Biochemist: The target is a molybdenum cofactor carrier from Photobacterium, possibly just one domain of it, and the binder is a 63-residue minibinder.

Target sequence: MKKIISGGQSGADIGALDAAIGKQFPVGGFCPQGREPQINLDPTVYPLIEVDGGYRQRTKANIQHSDATVIFYDSDVLGGSELTLYLCIKSKTPYKLIDTSLVSAATAAKVLHSFTLRHDVKVLNVAGPSQSRSPEMYAFVKNTIECLIDHYVVC

Starting binder: MEILYKDDNVILVKTKSGKEFLLVKSSNGKYSAFDVDRDVIDDEDEEKEYVPAEKIIEYVFKQ

This is the structural model for those sequences.
């Protein structure tokens, strides 16, 4: 694995990018053009590409520019994550669901490491809910991705 | 009704009219139905459409 990408939304998406940035690991992704909640994303820190077509199109772009997608959720998969699942299925892109209510971040990282080896993942797309939907998701995803990157840096 | 894709987590179905629904297993053991054309505008979307998930599952698996 060589790169982490996400959509740049608060919560899971930024948790993944912050983990990779803090580990000096390559980052990227696609975000909607002109999104005001995204205006605080410094492009010198978060090198995301703005795309036309809104949320669905940016979600497609992240899936299409990755080798696999991990979807974090707390107990139930909701709206935006249901769309991500559907788009992975239609594009025949491998996906992994992680229920944060059932596993620790360390266990999630082990499961993801095995998943990334199975599918020879070089670019991993990270998806999940916003901070407001799942207040603990930022920290969980950040910790999980930090542990995942440690599996690759140590090698 | 036609099953387009199935795994341990989801069932993708197509109705006679050509409309697609992603059936996603919920924590209560039931399926919710996601209209694949629904306009999702951000990661804060919390809407679930429970109808017609149970009806679709009953039709598909009891035939």
């Amino acid at each position: 694995m060589k790169k982490i990408i996400s959509g740049g939304q608060s919560g899971a998406d930024i948790g993944a990018l912050d983990a990779a940035i803090g580990k000096q690991f390559p980052v990227g992704g696609f975000c909607p053009q002109g999104r005001e909640p995204q205006i605080n994303l410094d492009p010198t820190v978060y090198p995301l590409i703005e795309v036309d077509g809104g949320y669905r199109q940016r979600t497609k772009a992240n899936i299409q520019h990755s080798d696999a997608t991990v979807i974090f959720y707390d107990s139930d998969v909701l709206g935006g994550s249901e769309l991500t699942l559907y788009l992975c299925i239609k594009s025949k892109t491998p996906y992994k669901l992680i229920d944060t209510s059932l596993v620790s971040a360390a266990t999630a990282a082990k499961v993801l490491h095995s998943f990334t080896l199975r599918h020879d993942v070089k670019v991993l797309n990270v998806a999940g809910p916003s901070q407001s939907r799942s207040p603990e998701m930022y920290a969980f995803v950040k910790n999980t991705i930090e542990c995942l990157i440690d599996h690759y840096v140590v090698c | 009704m036609e099953i387009l894709y199935k795994d341990d987590n989801v069932i993708l179905v197509k109705t006679k009219s050509g409309k697609e629904f992603l059936l996603v297993k919920s924590s209560n053991g039931k399926y919710s139905a996601f209209d694949v054309d629904r306009d999702v505008i951000d990661d804060e979307d919390e809407e679930k459409e429970y109808v017609p998930a149970e009806k679709i599952i009953e039709y598909v698996f009891k035939q």

What does the site look like?

Structural biologist: A target helix presents L83, L85, Y86 and I89 between the charged E82 and K90. The site also takes in the target loop around D76 and a polar region including Y55, R56, R58, S130 and R133. All structures and outcomes here are computed, so they are plausible predictions that no measurement has verified.

Biochemist: Binder S32, in strand 4, only grazes target E82. Is my colleague right to expect the S32→P variant to bind more poorly than the starting design?

Structural biologist: Yes, the prediction agrees. Proline makes no steady contact, and binder R38 loses its backbone hydrogen bond to target R56. Lacking an amide hydrogen, proline probably disturbs the strand. The starting design remains the parent sequence, which changes only when a variant improves on it.

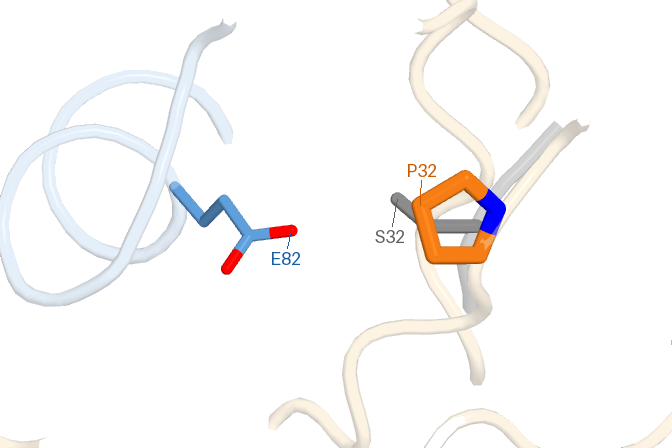
S32→P beside target E82, with the old side chain gray, the new one orange and the target blue. Each close-up shows one of several predicted models, with close polar atoms joined by dashes; the text counts only contacts that most of the models share.

Biochemist: Binder Y5 in strand 1 rests on target I89, and L12 in strand 2 on target Y86. Briefly, how do Y5→K and L12→V change binding?

Structural biologist: They are predicted to erode it. Both contacts persist, and V12 also reaches target I89, but binder N9 leaves target L97. The replacements may cover this hydrophobic surface less well.

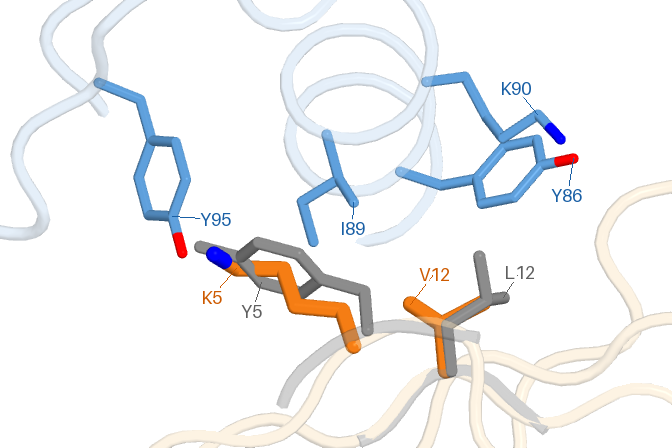
Y5→K and L12→V with target Y86, I89, K90 and Y95.

Biochemist: Binder loop residue V36 lies against target Y86, and its backbone hydrogen-bonds to target R56. What would you expect V36→I to do to binding, if anything?

Structural biologist: Probably weaken it, going by the model. Isoleucine keeps both contacts, but binder V40 and D45 come away from target G79. The extra bulk may displace the loop.

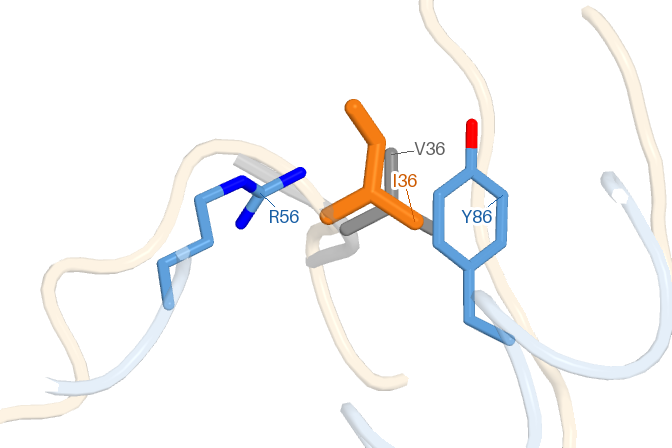
V36→I with target R56 and Y86.

Biochemist: Binder A33 in strand 4 has no steady contact, while loop residue D42 brushes target Q9, Y55 and G80. Would A33→V with D42→N be a step backward?

Structural biologist: No, a predicted step forward, and this becomes the parent sequence. Neither new residue engages much, so their own contacts don't explain it. Elsewhere, binder Y5 and S26 gain hydrogen bonds to target Y95 and D76, respectively, which may help.

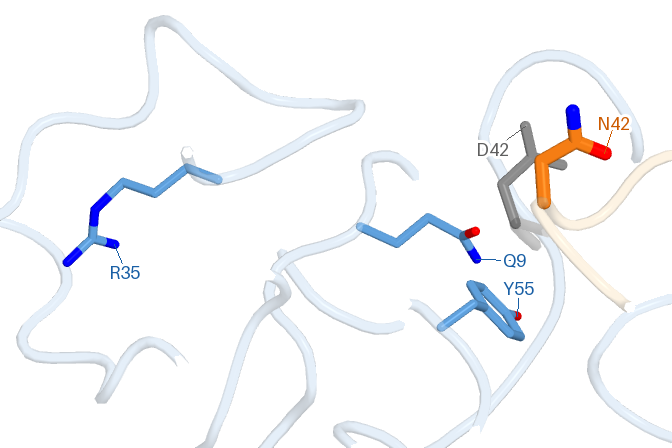
D42→N with target Q9, R35 and Y55.

Biochemist: Binder E20 in strand 3 hydrogen-bonds to target Y86 and forms a salt bridge with target K90; V36 touches the same tyrosine. Would swapping in E20→R and V36→E improve our hit?

Structural biologist: No, a setback is predicted. E36 adds a hydrogen bond to target Y86, but R20 loses both interactions and puts a positive charge near target K90. That repulsion plausibly contributes.

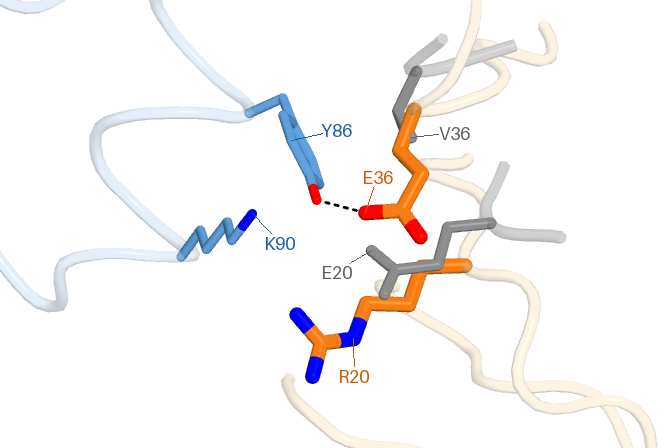
E20→R and V36→E with target Y86 and K90.

Biochemist: In the binder's loop, V40 sits against target Y55 and L83, and V36 contacts target R56 and Y86. How would you describe the impact of V36→I with V40→E?

Structural biologist: Most likely negative, the model says. E40 forms a salt bridge with target R56, but I36 loses its backbone bond there. Giving up valine's hydrophobic contacts may hurt, though V36→I is already unfavorable alone.

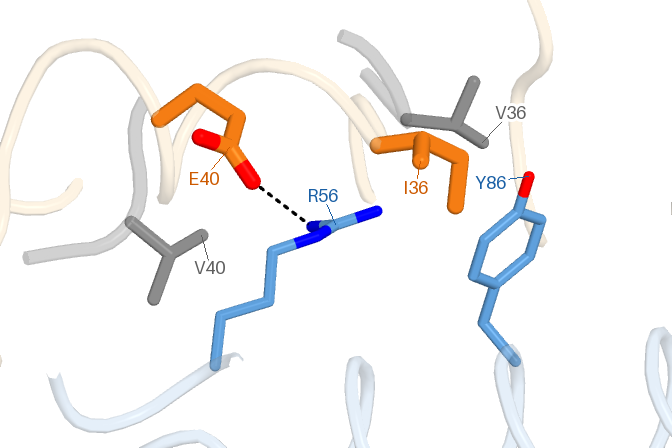
V36→I and V40→E with target R56 and Y86, the old binder laid onto the new pose.

Biochemist: Binder V33 has no steady partner, and loop residue E44 skims target S132 and R133. My colleague expects V33→A with E44→D to bind more poorly than the parent sequence. Is that so?

Structural biologist: No, predicted binding is comparable. D44 hydrogen-bonds to target S130 and S132, while binder Y5 loses its bond to target Y95. Gains and losses may cancel, and neither substitution is kept.

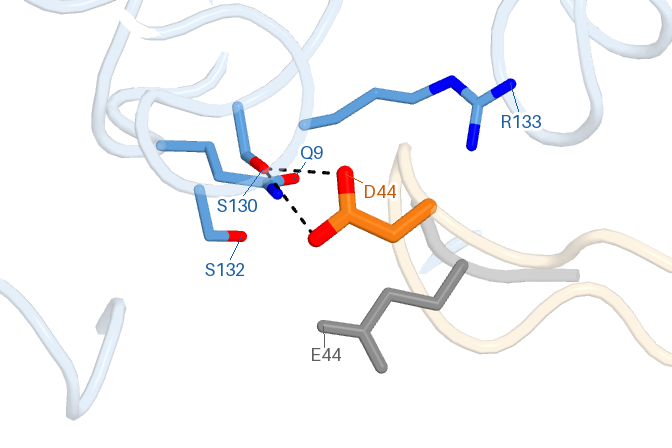
E44→D with target Q9, S130, S132 and R133.

Biochemist: In binder strand 1, L4 grazes target K90, while Y5 contacts target I89 and Y95. What do L4→I and Y5→N do?

Structural biologist: They erode predicted binding. I4 stays marginal and N5 still meets target I89, but binder positions 5 and 7 both lose hydrogen bonds to target Y95. Asparagine may be too short to stand in for tyrosine.

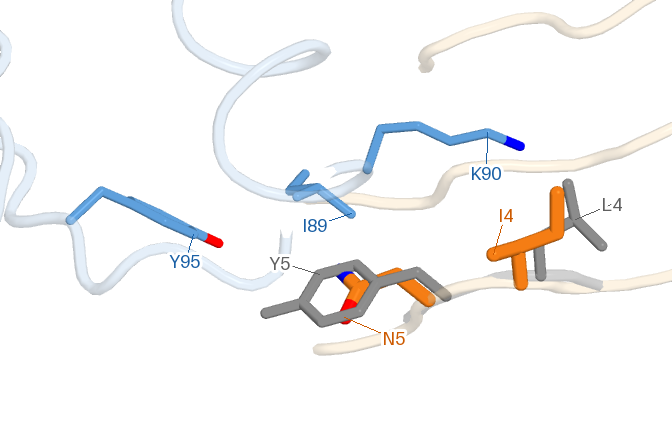
L4→I and Y5→N with target I89, K90 and Y95.

Biochemist: Binder F34 in strand 4 lies across target E82 and L83, and E44 lightly touches target S132 and R133. What should F34→L with E44→R do to binding strength?

Structural biologist: It is expected to weaken it greatly. L34 retains only target E82, R44 finds no steady partner, and binder V40 leaves target Y55. Leucine may underfill the ring's space, and arginine may be unwelcome near target R133; this variant cannot separate the two.

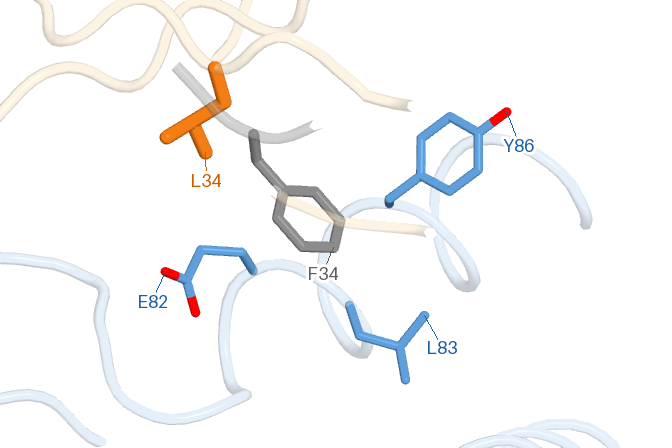
F34→L with target E82, L83 and Y86.

Biochemist: Binder loop residue D45 hydrogen-bonds to the backbone of target G79, near the like-charged target E82. Y5 still contacts target I89 and Y95. Would Y5→M with D45→N be a step backward?

Structural biologist: No, the prediction is more like standing still, so the parent sequence stays. M5 rests on target I89 and N45 on target G79. Hydrogen bonds to target Y95 disappear, perhaps offset by reduced charge repulsion.

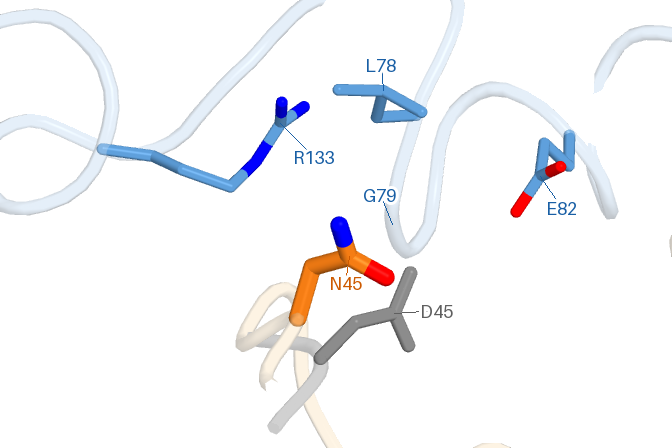
D45→N with target L78, G79, E82 and R133.

Biochemist: In binder strand 3, L23 has no steady contact, V24 touches target V77, and S26 hydrogen-bonds to target D76. Loop residue N42 brushes target Y55 and G80. Would L23→F, V24→T, S26→A and N42→D together improve our hit?

Structural biologist: Yes, a predicted improvement, and all four enter the parent sequence. T24 still touches target V77, A26 loses the hydrogen bond, and F23 and D42 make little or no contact. The contacts don't explain the gain.

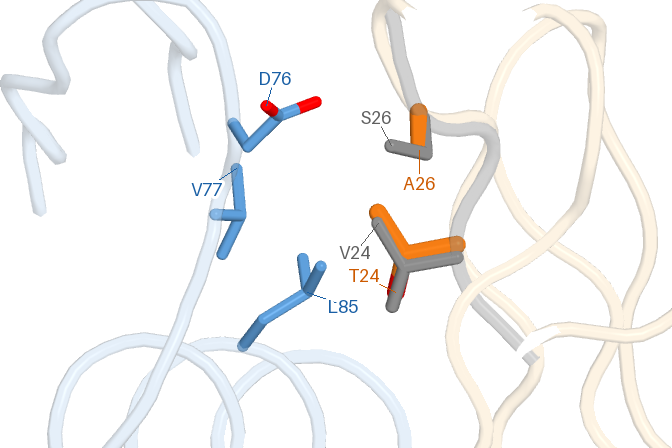
V24→T and S26→A with target D76, V77 and L85.

Biochemist: Binder V36 still contacts target R56 and Y86. How would you describe the impact of V36→A?

Structural biologist: Most likely positive, by the prediction, and it is carried forward. Alanine keeps both contacts, while binder L12 settles against target K90, and binder E20 against target Y86 and K90. A smaller side chain may let the sheet approach the helix, which also fits isoleucine's result.

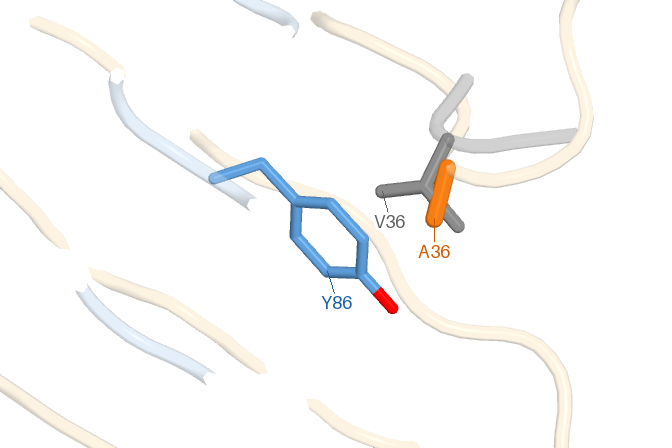
V36→A beside target Y86.

Biochemist: Binder A26 grazes target D76, which loop residue S27 hydrogen-bonds through both backbone and side chain. Binder S32 now hydrogen-bonds to target E82, which V33 skims. Is my colleague right to expect poorer binding from A26→S, S27→T, S32→P and V33→A?

Structural biologist: Yes, predicted binding is far poorer. S26 and T27 both bond to target D76, but P32 trades the bond to target E82 for contact with target L78. Proline is a reasonable suspect, though the other substitutions may contribute.

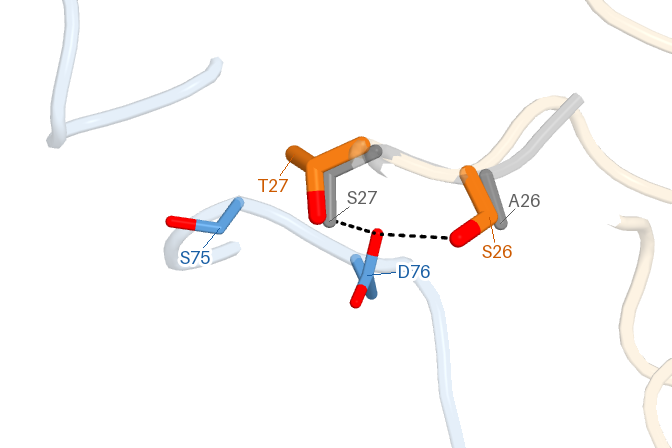
A26→S and S27→T with target S75 and D76.

Biochemist: Binder loop residue E46 forms a salt bridge with target R133. Briefly, how does E46→D change binding?

Structural biologist: It leaves modelled binding about as is, and isn't kept. The shorter aspartate loses the bridge, while binder D43 gains hydrogen bonds to target G80 and S130, possibly compensating.

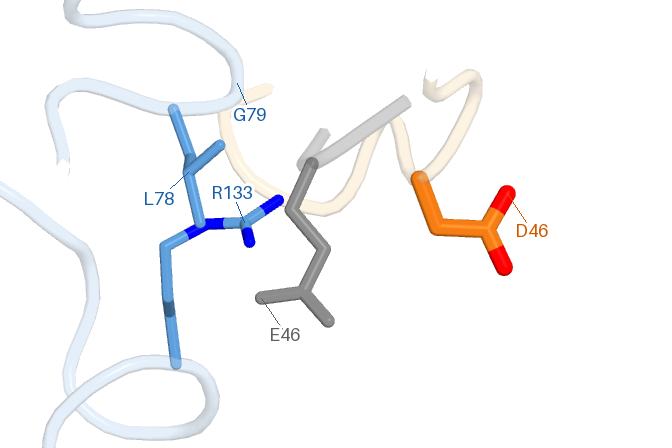
E46→D with target L78, G79 and R133.

Biochemist: Binder T24 rests on target V77. What would you expect from T24→E?

Structural biologist: I'd expect weaker binding. Glutamate keeps that contact but sits near target E82, which loses its hydrogen bond to binder S32. Repulsion probably outweighs a new salt bridge between binder K48 and target E82.

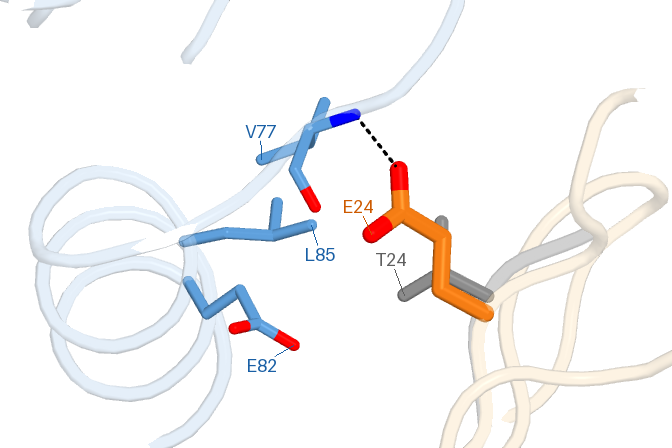
T24→E with target V77, E82 and L85.

Biochemist: Binder L22 in strand 3 covers target L85 and Y86. In the binder's loop, V40 meets target Y55 and L83, and D45 meets target G79. Binder D43 hydrogen-bonds to target Y55 and pairs with target R58. Would L22→R, V40→N, D43→M and D45→L be a step backward?

Structural biologist: Yes, predicted binding worsens sharply. The model cannot place this variant reliably, so its contacts are unknown. Making hydrophobic positions polar and acidic ones hydrophobic probably spoils the match to the site.

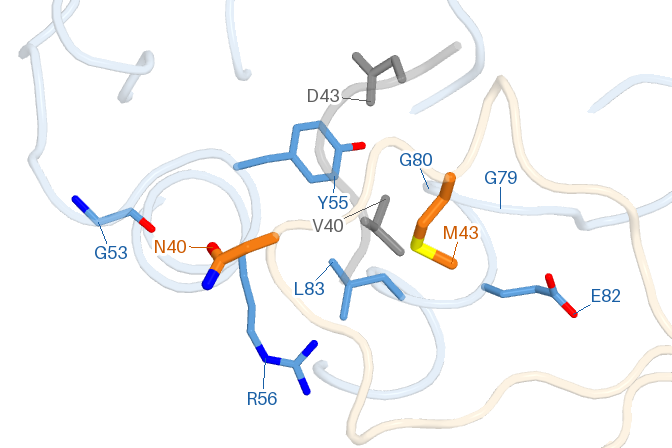
V40→N and D43→M near target Y55, R56 and L83, the variant laid onto the earlier design's pose.

Biochemist: Binder E20 engages target Y86 and K90, A26 grazes target D76, and A36 contacts target R56 and Y86. E58, in the binder's helix, has no steady contact. Would E20→L, A26→T, A36→I and E58→L improve on the parent sequence?

Structural biologist: No, a large predicted setback. L20 loses the salt bridge and hydrogen bond, T26 leans on target D76, I36 keeps alanine's contacts, and L58 stays uninvolved. Losing the acid at 20 while crowding position 36 is a likely cause.

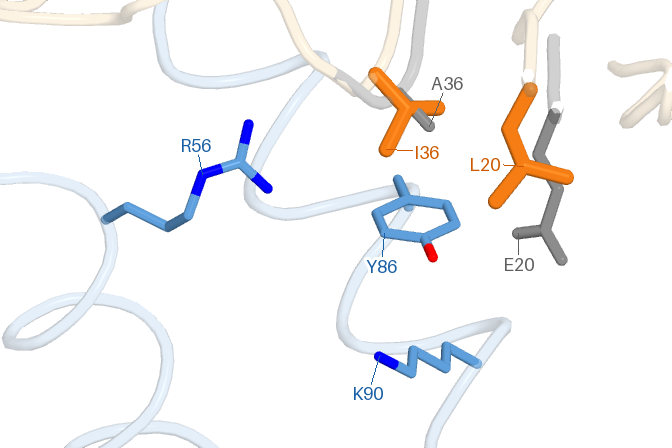
E20→L and A36→I with target R56, Y86 and K90.

Biochemist: Binder S27 and S32 hydrogen-bond to target D76 and E82, respectively. What is the impact of S27→A with S32→P?

Structural biologist: Negative, according to the prediction. A27 keeps only its backbone bond, and P32 touches target L78 instead of E82. The missing hydroxyls and a strained strand could both matter.

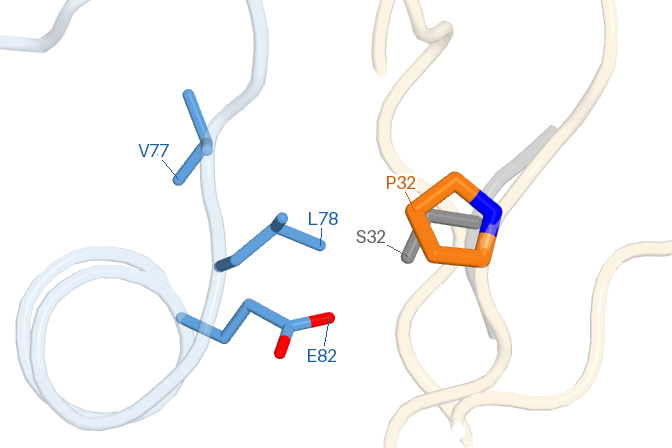
S32→P with target V77, L78 and E82.

Biochemist: Which design comes out best overall?

Structural biologist: The one carrying L23→F, V24→T, S26→A, A33→V and V36→A, with position 42 back to aspartate. It is predicted to bind far better than the start, with a confidently modelled interface.

Final binder: MEILYKDDNVILVKTKSGKEFLFTKASNGKYSVFDADRDVIDDEDEEKEYVPAEKIIEYVFKQ

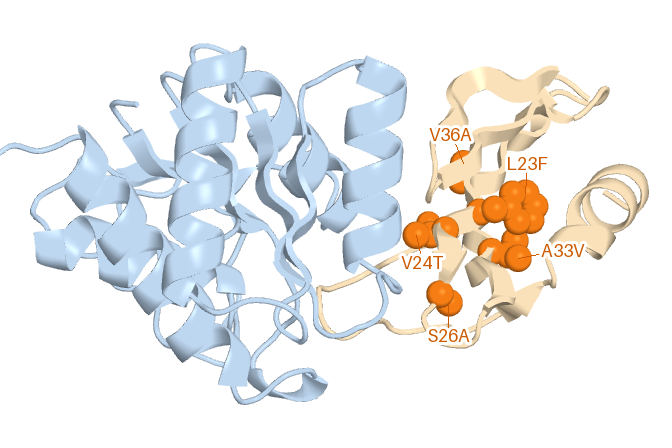
The final complex, with the target pale blue, the binder pale orange and side chains that differ from the start as orange spheres.

Biochemist: So what does this target want from a binder?

Structural biologist: The predictions favor a hydrophobic face against the target helix: binder Y5, L12, L22 and the aromatic F34, with V40 reaching target Y55 and L83. Position 36 does best small, and alanine there is the only gain traced to a single substitution.

Around that face, they favor complementary polar groups: an acid at binder position 20 for target Y86 and K90, serines at 27 and 32 for target D76 and E82, and an acidic loop whose D43 meets target Y55 and R58. Much of this rests on combined substitutions. Binder positions 44 to 46 appear to tolerate conservative changes, as position 5 does methionine.

They argue against proline at 32, extra bulk at 36, like charges facing target E82 or K90, and trading the hydrophobic face for polar side chains.